A protein surface crowded with arginine and lysine poses an awkward problem for a binder. Each positive charge invites an acidic partner, yet it also holds water tightly and repels any positive charge brought near it. Between these residues lie a tryptophan, a methionine, a proline and stretches of exposed loop backbone, which call for quite different chemistry. A binder has to serve both kinds of surface at once.

The target is a DUF3253 domain-containing protein from bacteria, and the binder is a minibinder of 92 residues. Every structure and every verdict here was computed, and nothing was tested in a laboratory. Each design was compared with the current lead, the best design so far, and replaced it only if it was predicted to be better.

Target sequence: MKPAESTIRATIASLLKERGLGKTICPSEVARAIAGDTRRDWEPWMQQVRDTAAAMADEGSLQVTQRGHAVNAATAKGPIRLRLR

Starting binder sequence: DDEEEAELEAIFATDDIDELDKYLVYMSLDDLIRFGAKQYERTGDESYLRKLLQIFRRYLDPDEIEDILERNAKRDGSEAIAALQYYRENSQ

In silico complex, binder last:
Amino acid sequence: MKPAESTIRATIASLLKERGLGKTICPSEVARAIAGDTRRDWEPWMQQVRDTAAAMADEGSLQVTQRGHAVNAATAKGPIRLRLR
Amino acid sequence: DDEEEAELEAIFATDDIDELDKYLVYMSLDDLIRFGAKQYERTGDESYLRKLLQIFRRYLDPDEIEDILERNAKRDGSEAIAALQYYRENSQ
């Protein structure tokens, strides 16, 4: 069951490393990288991505913001940005 | 996808900015750029670009808006370039 979390963590780190220092991604980019571009395939991953991002933020490895303010990725409404800390 | 397209049409048609949160929980901002820029190219109607910026100002800081538009302009070309130019001309 935790294999999905480890995949999500690795994907977040890989995408942000590719994007470059100081840049951000959104949760849907992570879900698509894991499951492909078909919405039916990637959409079920979205909450797990948000939950994993929240855990990474609690650990201090990720910053999650909305409108420039720190938010909880697991519960925030609307688009959020993920950044390596 | 028919479902995704219907949601994109609804997002650009609504005048209730607070209802946008319900649509955007799962929606990619990149998809909004592609849809809005494509509709502008098809119709010449700047309202699609104005709506796009209205949505982005709700969720992103100005530097994030410029960054996502620049990234999409480099990836997608002429349609996304128009959105970036509109933002730069109207973000002051």
């Amino acid at each position: 069951m935790k294999p999905a979390e480890s995949t999500i963590r690795a994907t977040i780190a890989s995408l942000l490393k590719e994007r470059g220092l100081g840049k951000t991604i959104c949760p849907s980019e992570v879900a698509r990288a894991i499951a492909g571009d078909t919405r039916r395939d990637w959409e079920p991953w979205m909450q797990q991505v948000r939950d994993t991002a929240a855990a990474m933020a609690d650990e201090g490895s990720l910053q999650v913001t909305q409108r420039g303010h720190a938010v909880n990725a697991a519960t925030a409404k609307g688009p959020i940005r993920l950044r390596l800390r | 996808d028919d479902e995704e397209e219907a949601e994109l049409e609804a997002i650009f048609a609504t005048d209730d900015i607070d209802e946008l949160d319900k649509y955007l929980v799962y929606m990619s901002l990149d998809d909004l750029i592609r849809f809005g820029a494509k509709q502008y190219e098809r119709t010449g109607d700047e309202s699609y670009l104005r709506k796009l910026l209205q949505i982005f100002r709700r969720y992103l800081d100005p530097d994030e808006i410029e960054d996502i538009l620049e990234r999409n302009a480099k990836r997608d070309g002429s349609e996304a370039i128009a959105a970036l130019q509109y933002y730069r001309e109207n973000s002051q």

In the starting model, the binder's Glu7, Asp31 and Asp67 formed salt bridges with the target's Arg39, Arg32 and Lys23. Binder Leu24, Leu29 and Tyr59 lay against target Pro79, and binder Tyr26 lay against target Met46. This was the first lead.

### Design 1: D31G with E64R

D31G removed a helix 3 aspartate that formed a salt bridge with target Arg32. E64R reversed the charge of a helix 5 glutamate that only grazed target Thr24, Thr65, Gly68, Arg81 and Arg83.

The modelled interface deteriorated, and the starting design remained the lead. The prediction gave no dependable placement, so new contacts cannot be read. Charge is a likely reason: glycine cannot pair with Arg32, and an arginine at 64 would sit near target arginines. The two effects were not separated.

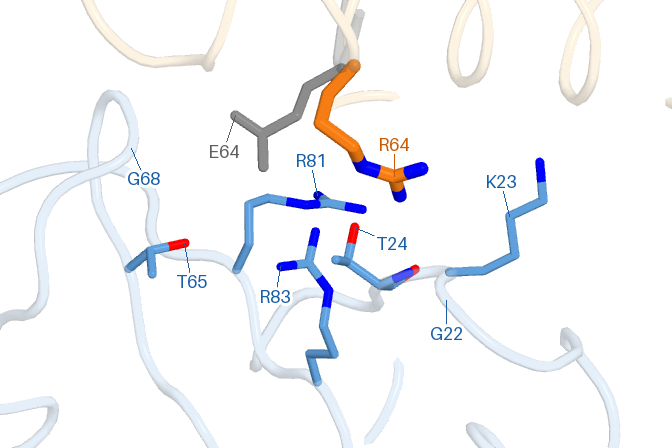
E64R laid onto the earlier design's pose, with the old side chain in gray, the new one in orange and target residues, including Thr24, Arg81 and Arg83, in blue. The close-ups each come from a single predicted structure, whose polar contacts are dashed; some don't hold up in repeat predictions, and the text doesn't count them.

### Design 2: E7V with E64Q

E7V replaced the helix 1 glutamate that formed a salt bridge with target Arg39. E64Q kept roughly the size of Glu64 but removed its charge, at the same lightly touched spot near target Arg81 and Arg83.

Again the modelled interface deteriorated, and the lead did not change. No trustworthy pose emerged. Both substitutions took negative charge away from an arginine-rich surface, which probably weakened the predicted attraction, though either could have been responsible.

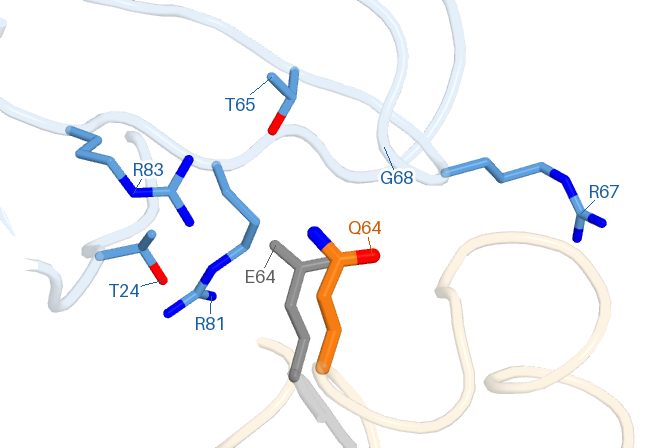
E64Q, with target Thr24, Thr65, Arg67, Gly68, Arg81 and Arg83.

### Design 3: E4L with Y26F

On helix 1, E4L replaced a glutamate that made only slight contact with target Arg32 and Arg39. In a loop, Y26F removed the hydroxyl from a tyrosine resting against target Met46.

The modelled interface was essentially unchanged, so neither substitution was carried forward. Leu4 now lay against Arg39, and Phe26 kept the contact with Met46. The aromatic ring presumably supplied most of what Tyr26 offered there, since the starting model showed no hydrogen bond from its hydroxyl.

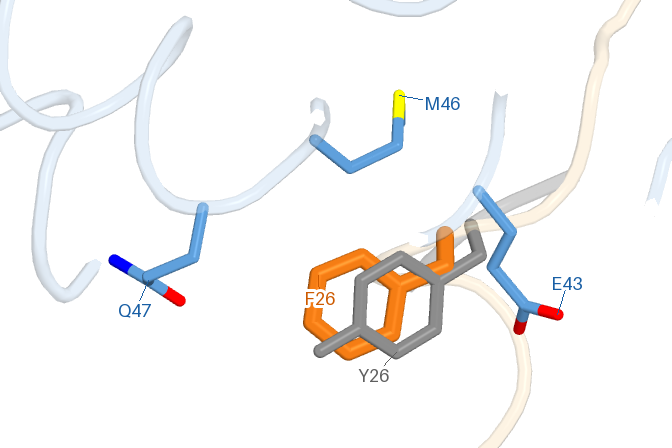
Y26F, with target Glu43, Met46 and Gln47.

### Design 4: L29I with E64R

L29I changed the shape, but not the greasy character, of a helix 3 leucine resting against target Pro79. E64R placed a positive charge at position 64 once more.

The result was a deteriorated modelled interface, and the starting design stayed in front. With no reliable pose, the fate of the Pro79 contact is unknown. Repulsion between Arg64 and target Arg81 and Arg83 is a plausible cause, but the branched isoleucine may have contributed.

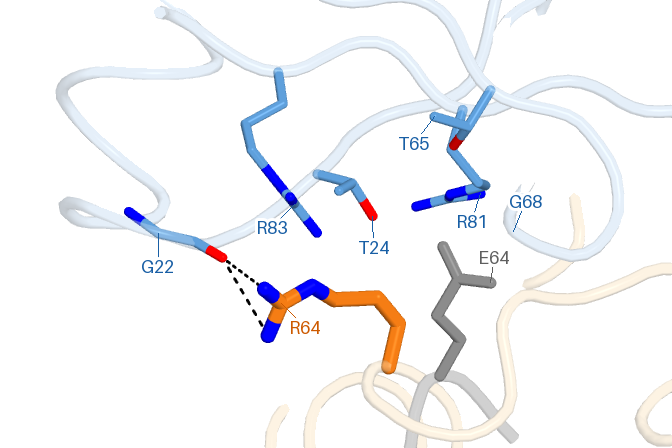
E64R, with target Gly22, Thr24, Thr65, Gly68, Arg81 and Arg83.

### Design 5: E7Y with D30P

E7Y exchanged the glutamate paired with target Arg39 for a large, uncharged aromatic. D30P altered a helix 3 aspartate that sat near target Glu29, a neighbor of like charge.

The modelled interface deteriorated here too, and the lead held. No pose could be trusted. Removing Asp30 should have eased a repulsion, but proline fits poorly inside most helices, and tyrosine cannot replace the salt bridge of Glu7. Which mattered more is unknown.

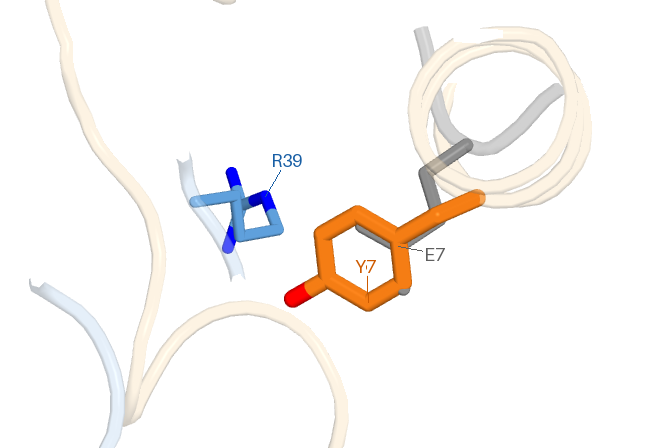
E7Y, with target Arg39.

### Design 6: V25T with D61T

V25T replaced a helix 2 valine whose backbone hydrogen-bonded to target Arg50. D61T replaced a loop aspartate that just reached target Arg67 and Gly68.

The modelled interface improved by a large margin, and both substitutions were carried into a new current lead. Thr25 kept the backbone bond, lay against Arg50 and used its side chain to hydrogen-bond to the backbone of target Gly78. Thr61 settled against Arg67. Elsewhere, binder Glu4 now rested on Arg39, and Tyr26 hydrogen-bonded to Arg39 and Gln47. Threonine's hydroxyl, which valine lacks, probably helped at 25, but the pair shares the credit.

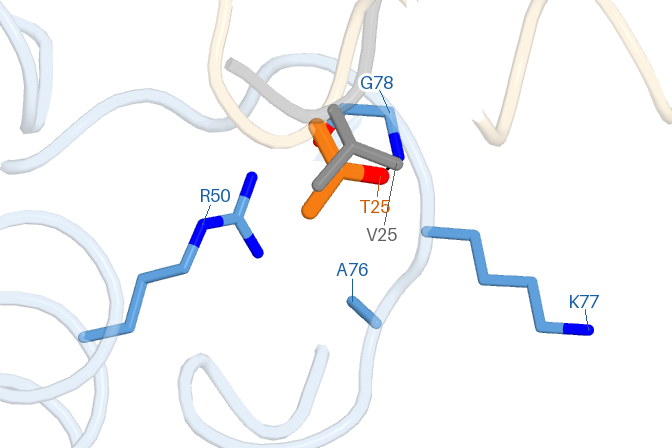
V25T, with target Arg50, Ala76, Lys77 and Gly78.

### Design 7: L29F with R71P

L29F enlarged the leucine against target Pro79. R71P replaced a helix 5 arginine that lay along target Arg19, although Arg19 and Arg81 both carry the same charge as Arg71.

The modelled interface deteriorated severely, and the lead from design 6 was kept. Phe29 still met Pro79, but Pro71 had no lasting contact with the target. Glu4 now paired with Arg32 instead of resting on Arg39, and Tyr26 gave up its hydrogen bonds for contact with target Trp42. Proline's disruption of a helix is a likely factor, though the bulk of Phe29 cannot be excluded.

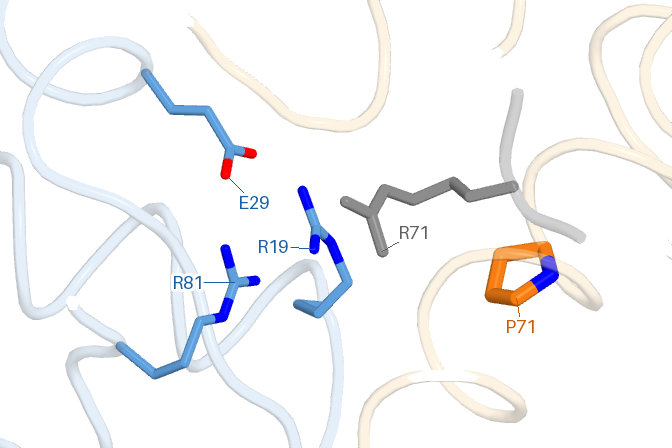
R71P, with target Arg19, Glu29 and Arg81.

### Design 8: E4L with Y23R

E4L returned, this time replacing a glutamate that rested on target Arg39. Y23R changed a helix 2 tyrosine that had no lasting contact with the target.

The modelled interface improved, and both substitutions joined the current lead. Leu4 still lay against Arg39, while Arg23 touched nothing on the target. Binder Asp21 gained a backbone-to-backbone hydrogen bond with target Gly78, but Glu7 lost its salt bridge with Arg39, and Tyr26 and Met27 lost contacts with that same arginine. The contacts do not clearly explain the gain, and the pair was not separated.

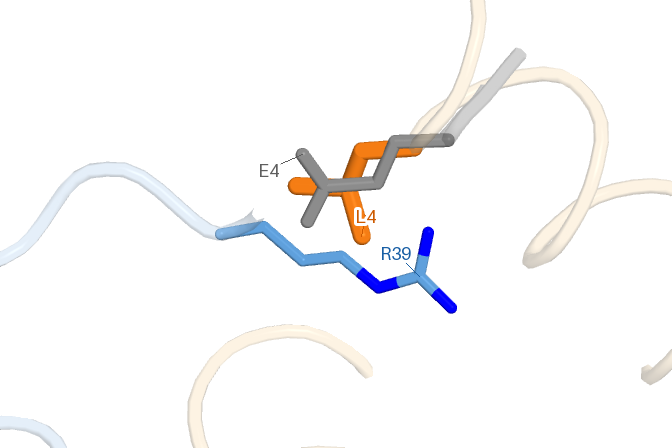
E4L, with target Arg39.

### Design 9: E7D with E64D

Both substitutions shortened an acidic side chain while keeping its charge. In the current lead, Glu7 only brushed target Arg39, and Glu64 lay against target Arg81.

The modelled interface held level, and the lead was retained. Asp7 formed a salt bridge with Arg39, while Asp64 hydrogen-bonded to target Thr24 and stayed against Arg81. Preserving the negative charge at both sites may be why so little changed overall.

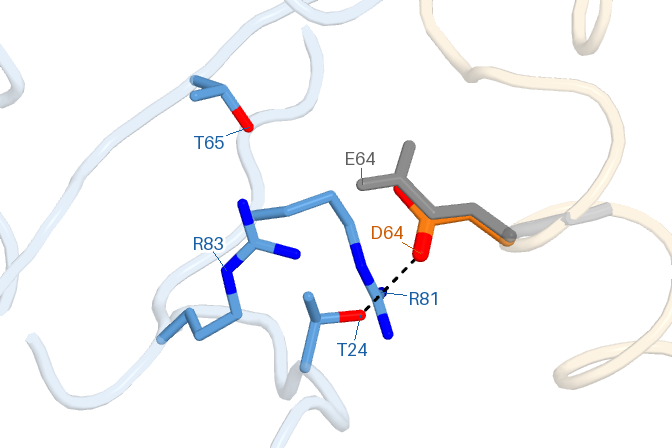
E64D, with target Thr24, Thr65, Arg81 and Arg83.

### Design 10: E64L with R71F

E64L put a greasy side chain where Glu64 had rested on target Arg81. R71F replaced the arginine lying along target Arg19 with an aromatic.

The modelled interface deteriorated, leaving the lead in place. Leu64 barely reached Thr24, Arg81 and Arg83, whereas Phe71 still lay against Arg19 and binder Ile68 gained contact with Arg81. Loss of the acid beside two arginines is a reasonable explanation, but R71F may also have cost something.

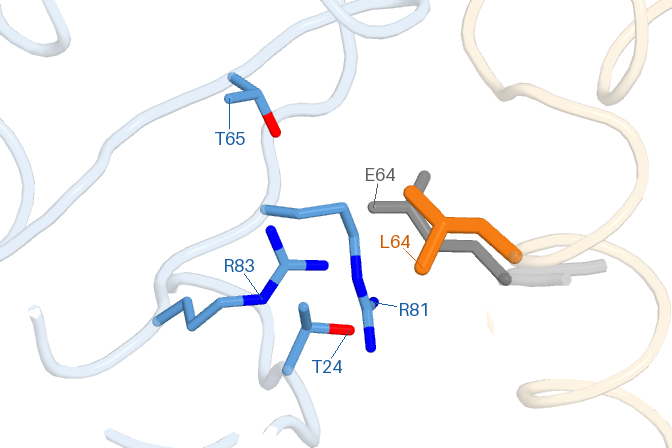
E64L, with target Thr24, Thr65, Arg81 and Arg83.

### Design 11: T25Q with S28E

T25Q lengthened the side chain that hydrogen-bonded to the backbone of target Gly78. S28E placed an acid in the loop where binder Ser28 rested on target Trp42.

A severe deterioration of the modelled interface followed, and the lead was unchanged. Gln25 kept its hydrogen bonds and added one to the backbone of target Ala76, but no longer lay against Arg50. Glu28 formed a salt bridge with target Arg32, while Asp31 lost its own bridge to that arginine. The new acid thus seems to have replaced an existing charge pair rather than added one, which only partly explains so large a loss.

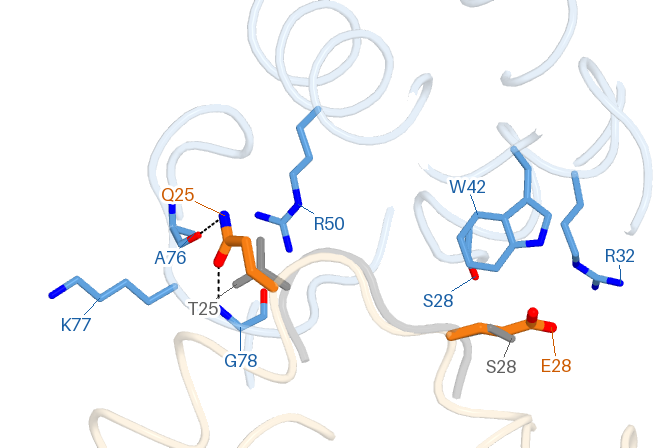
T25Q and S28E, with target Ser28, Arg32, Trp42, Arg50, Ala76, Lys77 and Gly78.

### Design 12: L29F with D67M

L29F was tried again at the Pro79 contact, now beside D67M, which replaced the helix 5 aspartate paired with target Lys23.

The modelled interface became far worse, so neither substitution was kept. Phe29 again met Pro79, and Met67 lay against Lys23 without a charge to offer it. Binder Ser28 and Glu64 also lost their contacts with target Trp42 and Arg81. The missing salt bridge probably hurt, but L29F could share the blame.

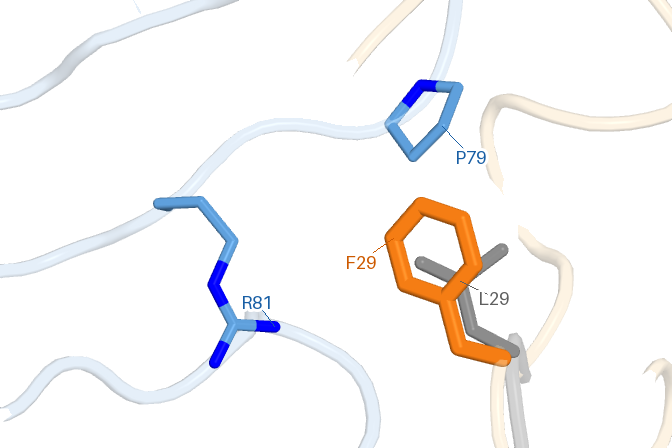
L29F, with target Pro79 and Arg81.

### Design 13: R34A with L60K

R34A removed a helix 3 arginine close to target Arg32, a neighbor of like charge. L60K replaced a loop leucine resting against target Arg81.

The modelled interface deteriorated greatly, and the lead stood. No dependable pose was available. Lysine at 60 would bring a positive charge towards Arg81, a likely source of repulsion. Any relief from removing Arg34 was evidently not enough.

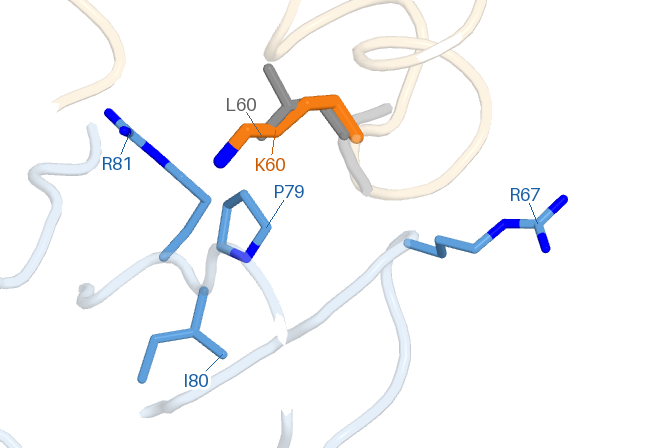
L60K, with target Arg67, Pro79, Ile80 and Arg81.

### Design 14: L24Y with Y26W

L24Y enlarged a helix 2 leucine lying against target Pro79. Y26W enlarged the loop tyrosine, which touched target Glu43, Met46 and Gln47 and hydrogen-bonded to Gln47.

The modelled interface deteriorated, and the lead was kept. Tyr24 found no stable contact. Trp26 reached Arg50 as well as the earlier three residues, but without the hydrogen bond to Gln47. Nearby, Thr25 lost its hydrogen bonds to Arg50 and Gly78, and Asp21 lost its own to Gly78. The added bulk may have disturbed this stretch, despite a regained Glu7 salt bridge with Arg39 and a new Met27 contact with Pro79.

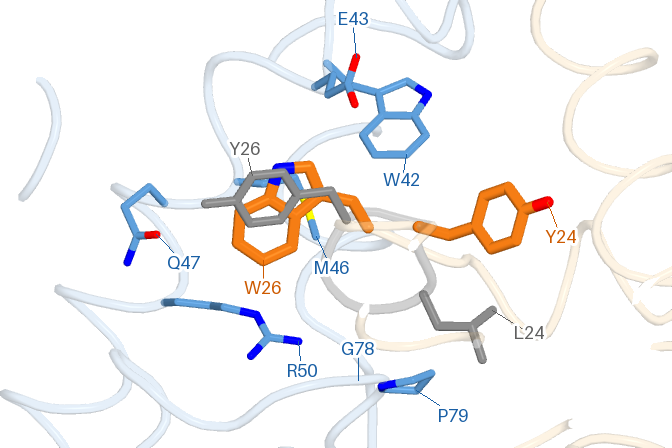
Y26W and L24Y, with target Trp42, Glu43, Met46, Gln47, Arg50, Gly78 and Pro79.

### Design 15: E3K with Y59F

E3K reversed the charge of a helix 1 glutamate that formed a salt bridge with target Arg40. Y59F removed only the hydroxyl from a helix 4 tyrosine lying across target Gln66, Gly78 and Pro79, whose backbone also bonded to that of target Arg67.

The modelled interface was about as good as before, and the lead was not replaced. Lys3 had no lasting contact, but Phe59 kept every contact of Tyr59. Its ring, rather than its hydroxyl, seems to have done the work. Glu64 gained a hydrogen bond to Thr24, while Asp21 lost contact with Lys77.

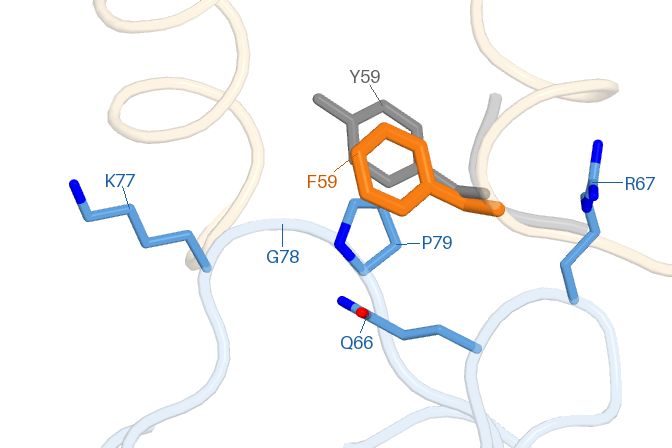
Y59F, with target Gln66, Arg67, Lys77, Gly78 and Pro79.

### Design 16: Y59V with R71W

Y59V replaced the same broad aromatic with a small aliphatic side chain. R71W put a large aromatic where Arg71 lay along target Arg19.

The modelled interface deteriorated, and the lead remained. Val59 kept the backbone bond to Arg67 and the contact with Pro79, but no longer covered Gln66 or Gly78. Trp71 still lay against Arg19. Valine's smaller size probably explains the lost coverage, though R71W may have added to the decline.

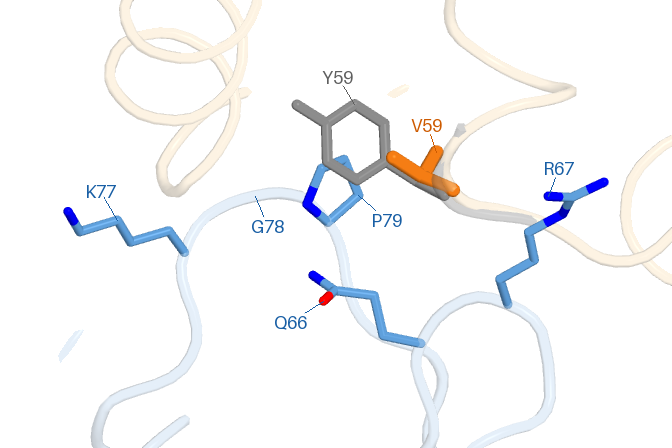
Y59V, with target Gln66, Arg67, Lys77, Gly78 and Pro79.

### Design 17: L24F with L29D

Both substitutions fell on leucines lying against target Pro79. L24F brought in an aromatic, and L29D an acid.

The modelled interface deteriorated sharply, and neither was carried forward. Phe24 kept its contact with Pro79. Asp29 lost it but formed a salt bridge with target Arg81, which binder Ile68 also reached. The new charge pair apparently did not repay the loss of a greasy contact, although L24F may have contributed.

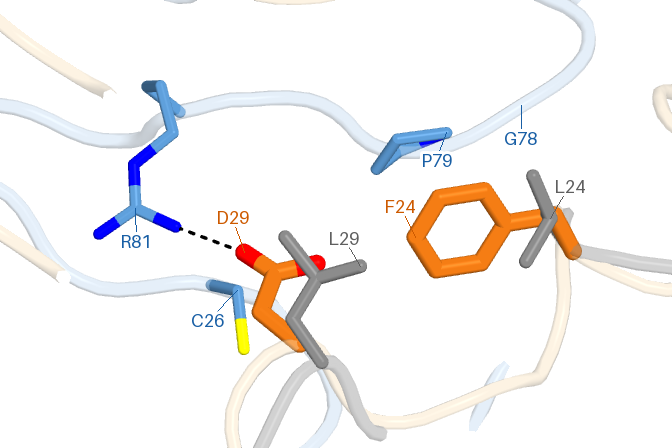
L29D and L24F, with target Cys26, Gly78, Pro79 and Arg81.

### Design 18: R57H with E64Y

R57H changed a helix 4 arginine that barely met target Arg67. E64Y replaced the acid resting on target Arg81 with a large aromatic.

The modelled interface was much worse, and the lead was retained. His57 still only brushed Arg67, while Tyr64 lay against Thr24 and Arg81. Arg71 gained a salt bridge with target Glu29, but Leu60 lost Arg81 and Asp67 lost its bridge to Lys23. Replacing an acid with a bulkier neutral group may have upset these neighbors, though the pair leaves this open.

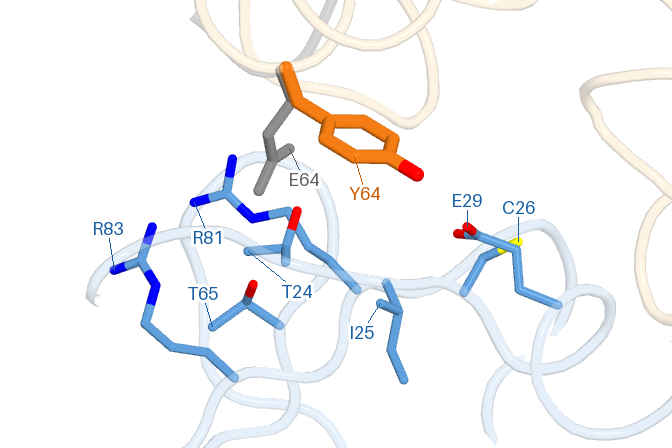
E64Y, with target Thr24, Ile25, Cys26, Glu29, Thr65, Arg81 and Arg83.

### The best design overall

The best design was the lead from design 8, which carried V25T, D61T, E4L and Y23R. Its interface was modelled with confidence and predicted to be far better than that of the starting design.

Final binder sequence: DDELEAELEAIFATDDIDELDKRLTYMSLDDLIRFGAKQYERTGDESYLRKLLQIFRRYLTPDEIEDILERNAKRDGSEAIAALQYYRENSQ

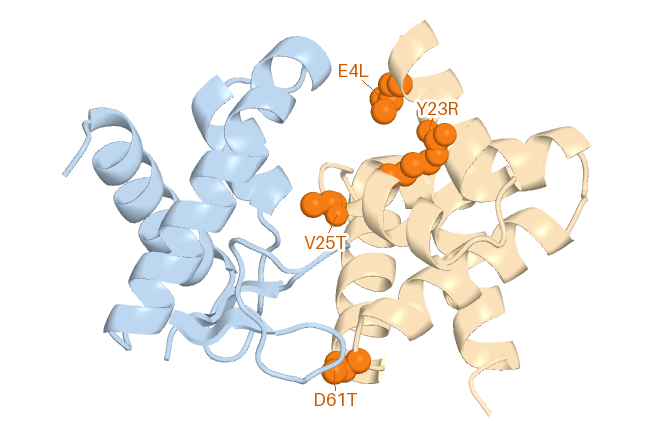
The whole final complex, with the target in pale blue, the binder in pale orange and the side chains that differ from the start as orange spheres.

### What this target wants from a binder

The predictions favor greasy contact with target Pro79. Leucine is the safest choice at binder positions 24 and 29, since every replacement tried there came in a pair that deteriorated, even when contact with Pro79 survived. Position 59 wants a broad aromatic ring: phenylalanine served as well as tyrosine, whereas valine covered less. Position 26 also suits tyrosine or phenylalanine, while tryptophan appeared only in a weaker pair.

Next to target Arg50 and Gly78, threonine at 25 is favored, as a small side chain that can hydrogen-bond to exposed backbone. Its large gain was shared with threonine at 61.

Acids are favored at 31, 64 and 67, facing target Arg32, Arg81 and Lys23. At 64, aspartate matched glutamate, while arginine, glutamine, leucine and tyrosine all appeared in weaker pairs. Not every salt bridge was essential, however: the one from Glu3 was lost without a net change, and the one from Glu7 was absent from the best design. Leucine at 4 was tolerated once and part of an improvement once.

Arg71 is best kept despite its like-charged neighbors, since proline, phenylalanine and tryptophan all came with losses. The main things to avoid are new positive charges at 60 or 64, a second acid at 28 competing for Arg32, and extra bulk at 24 or 29. Because substitutions were always made in pairs, these remain preferences to test one at a time.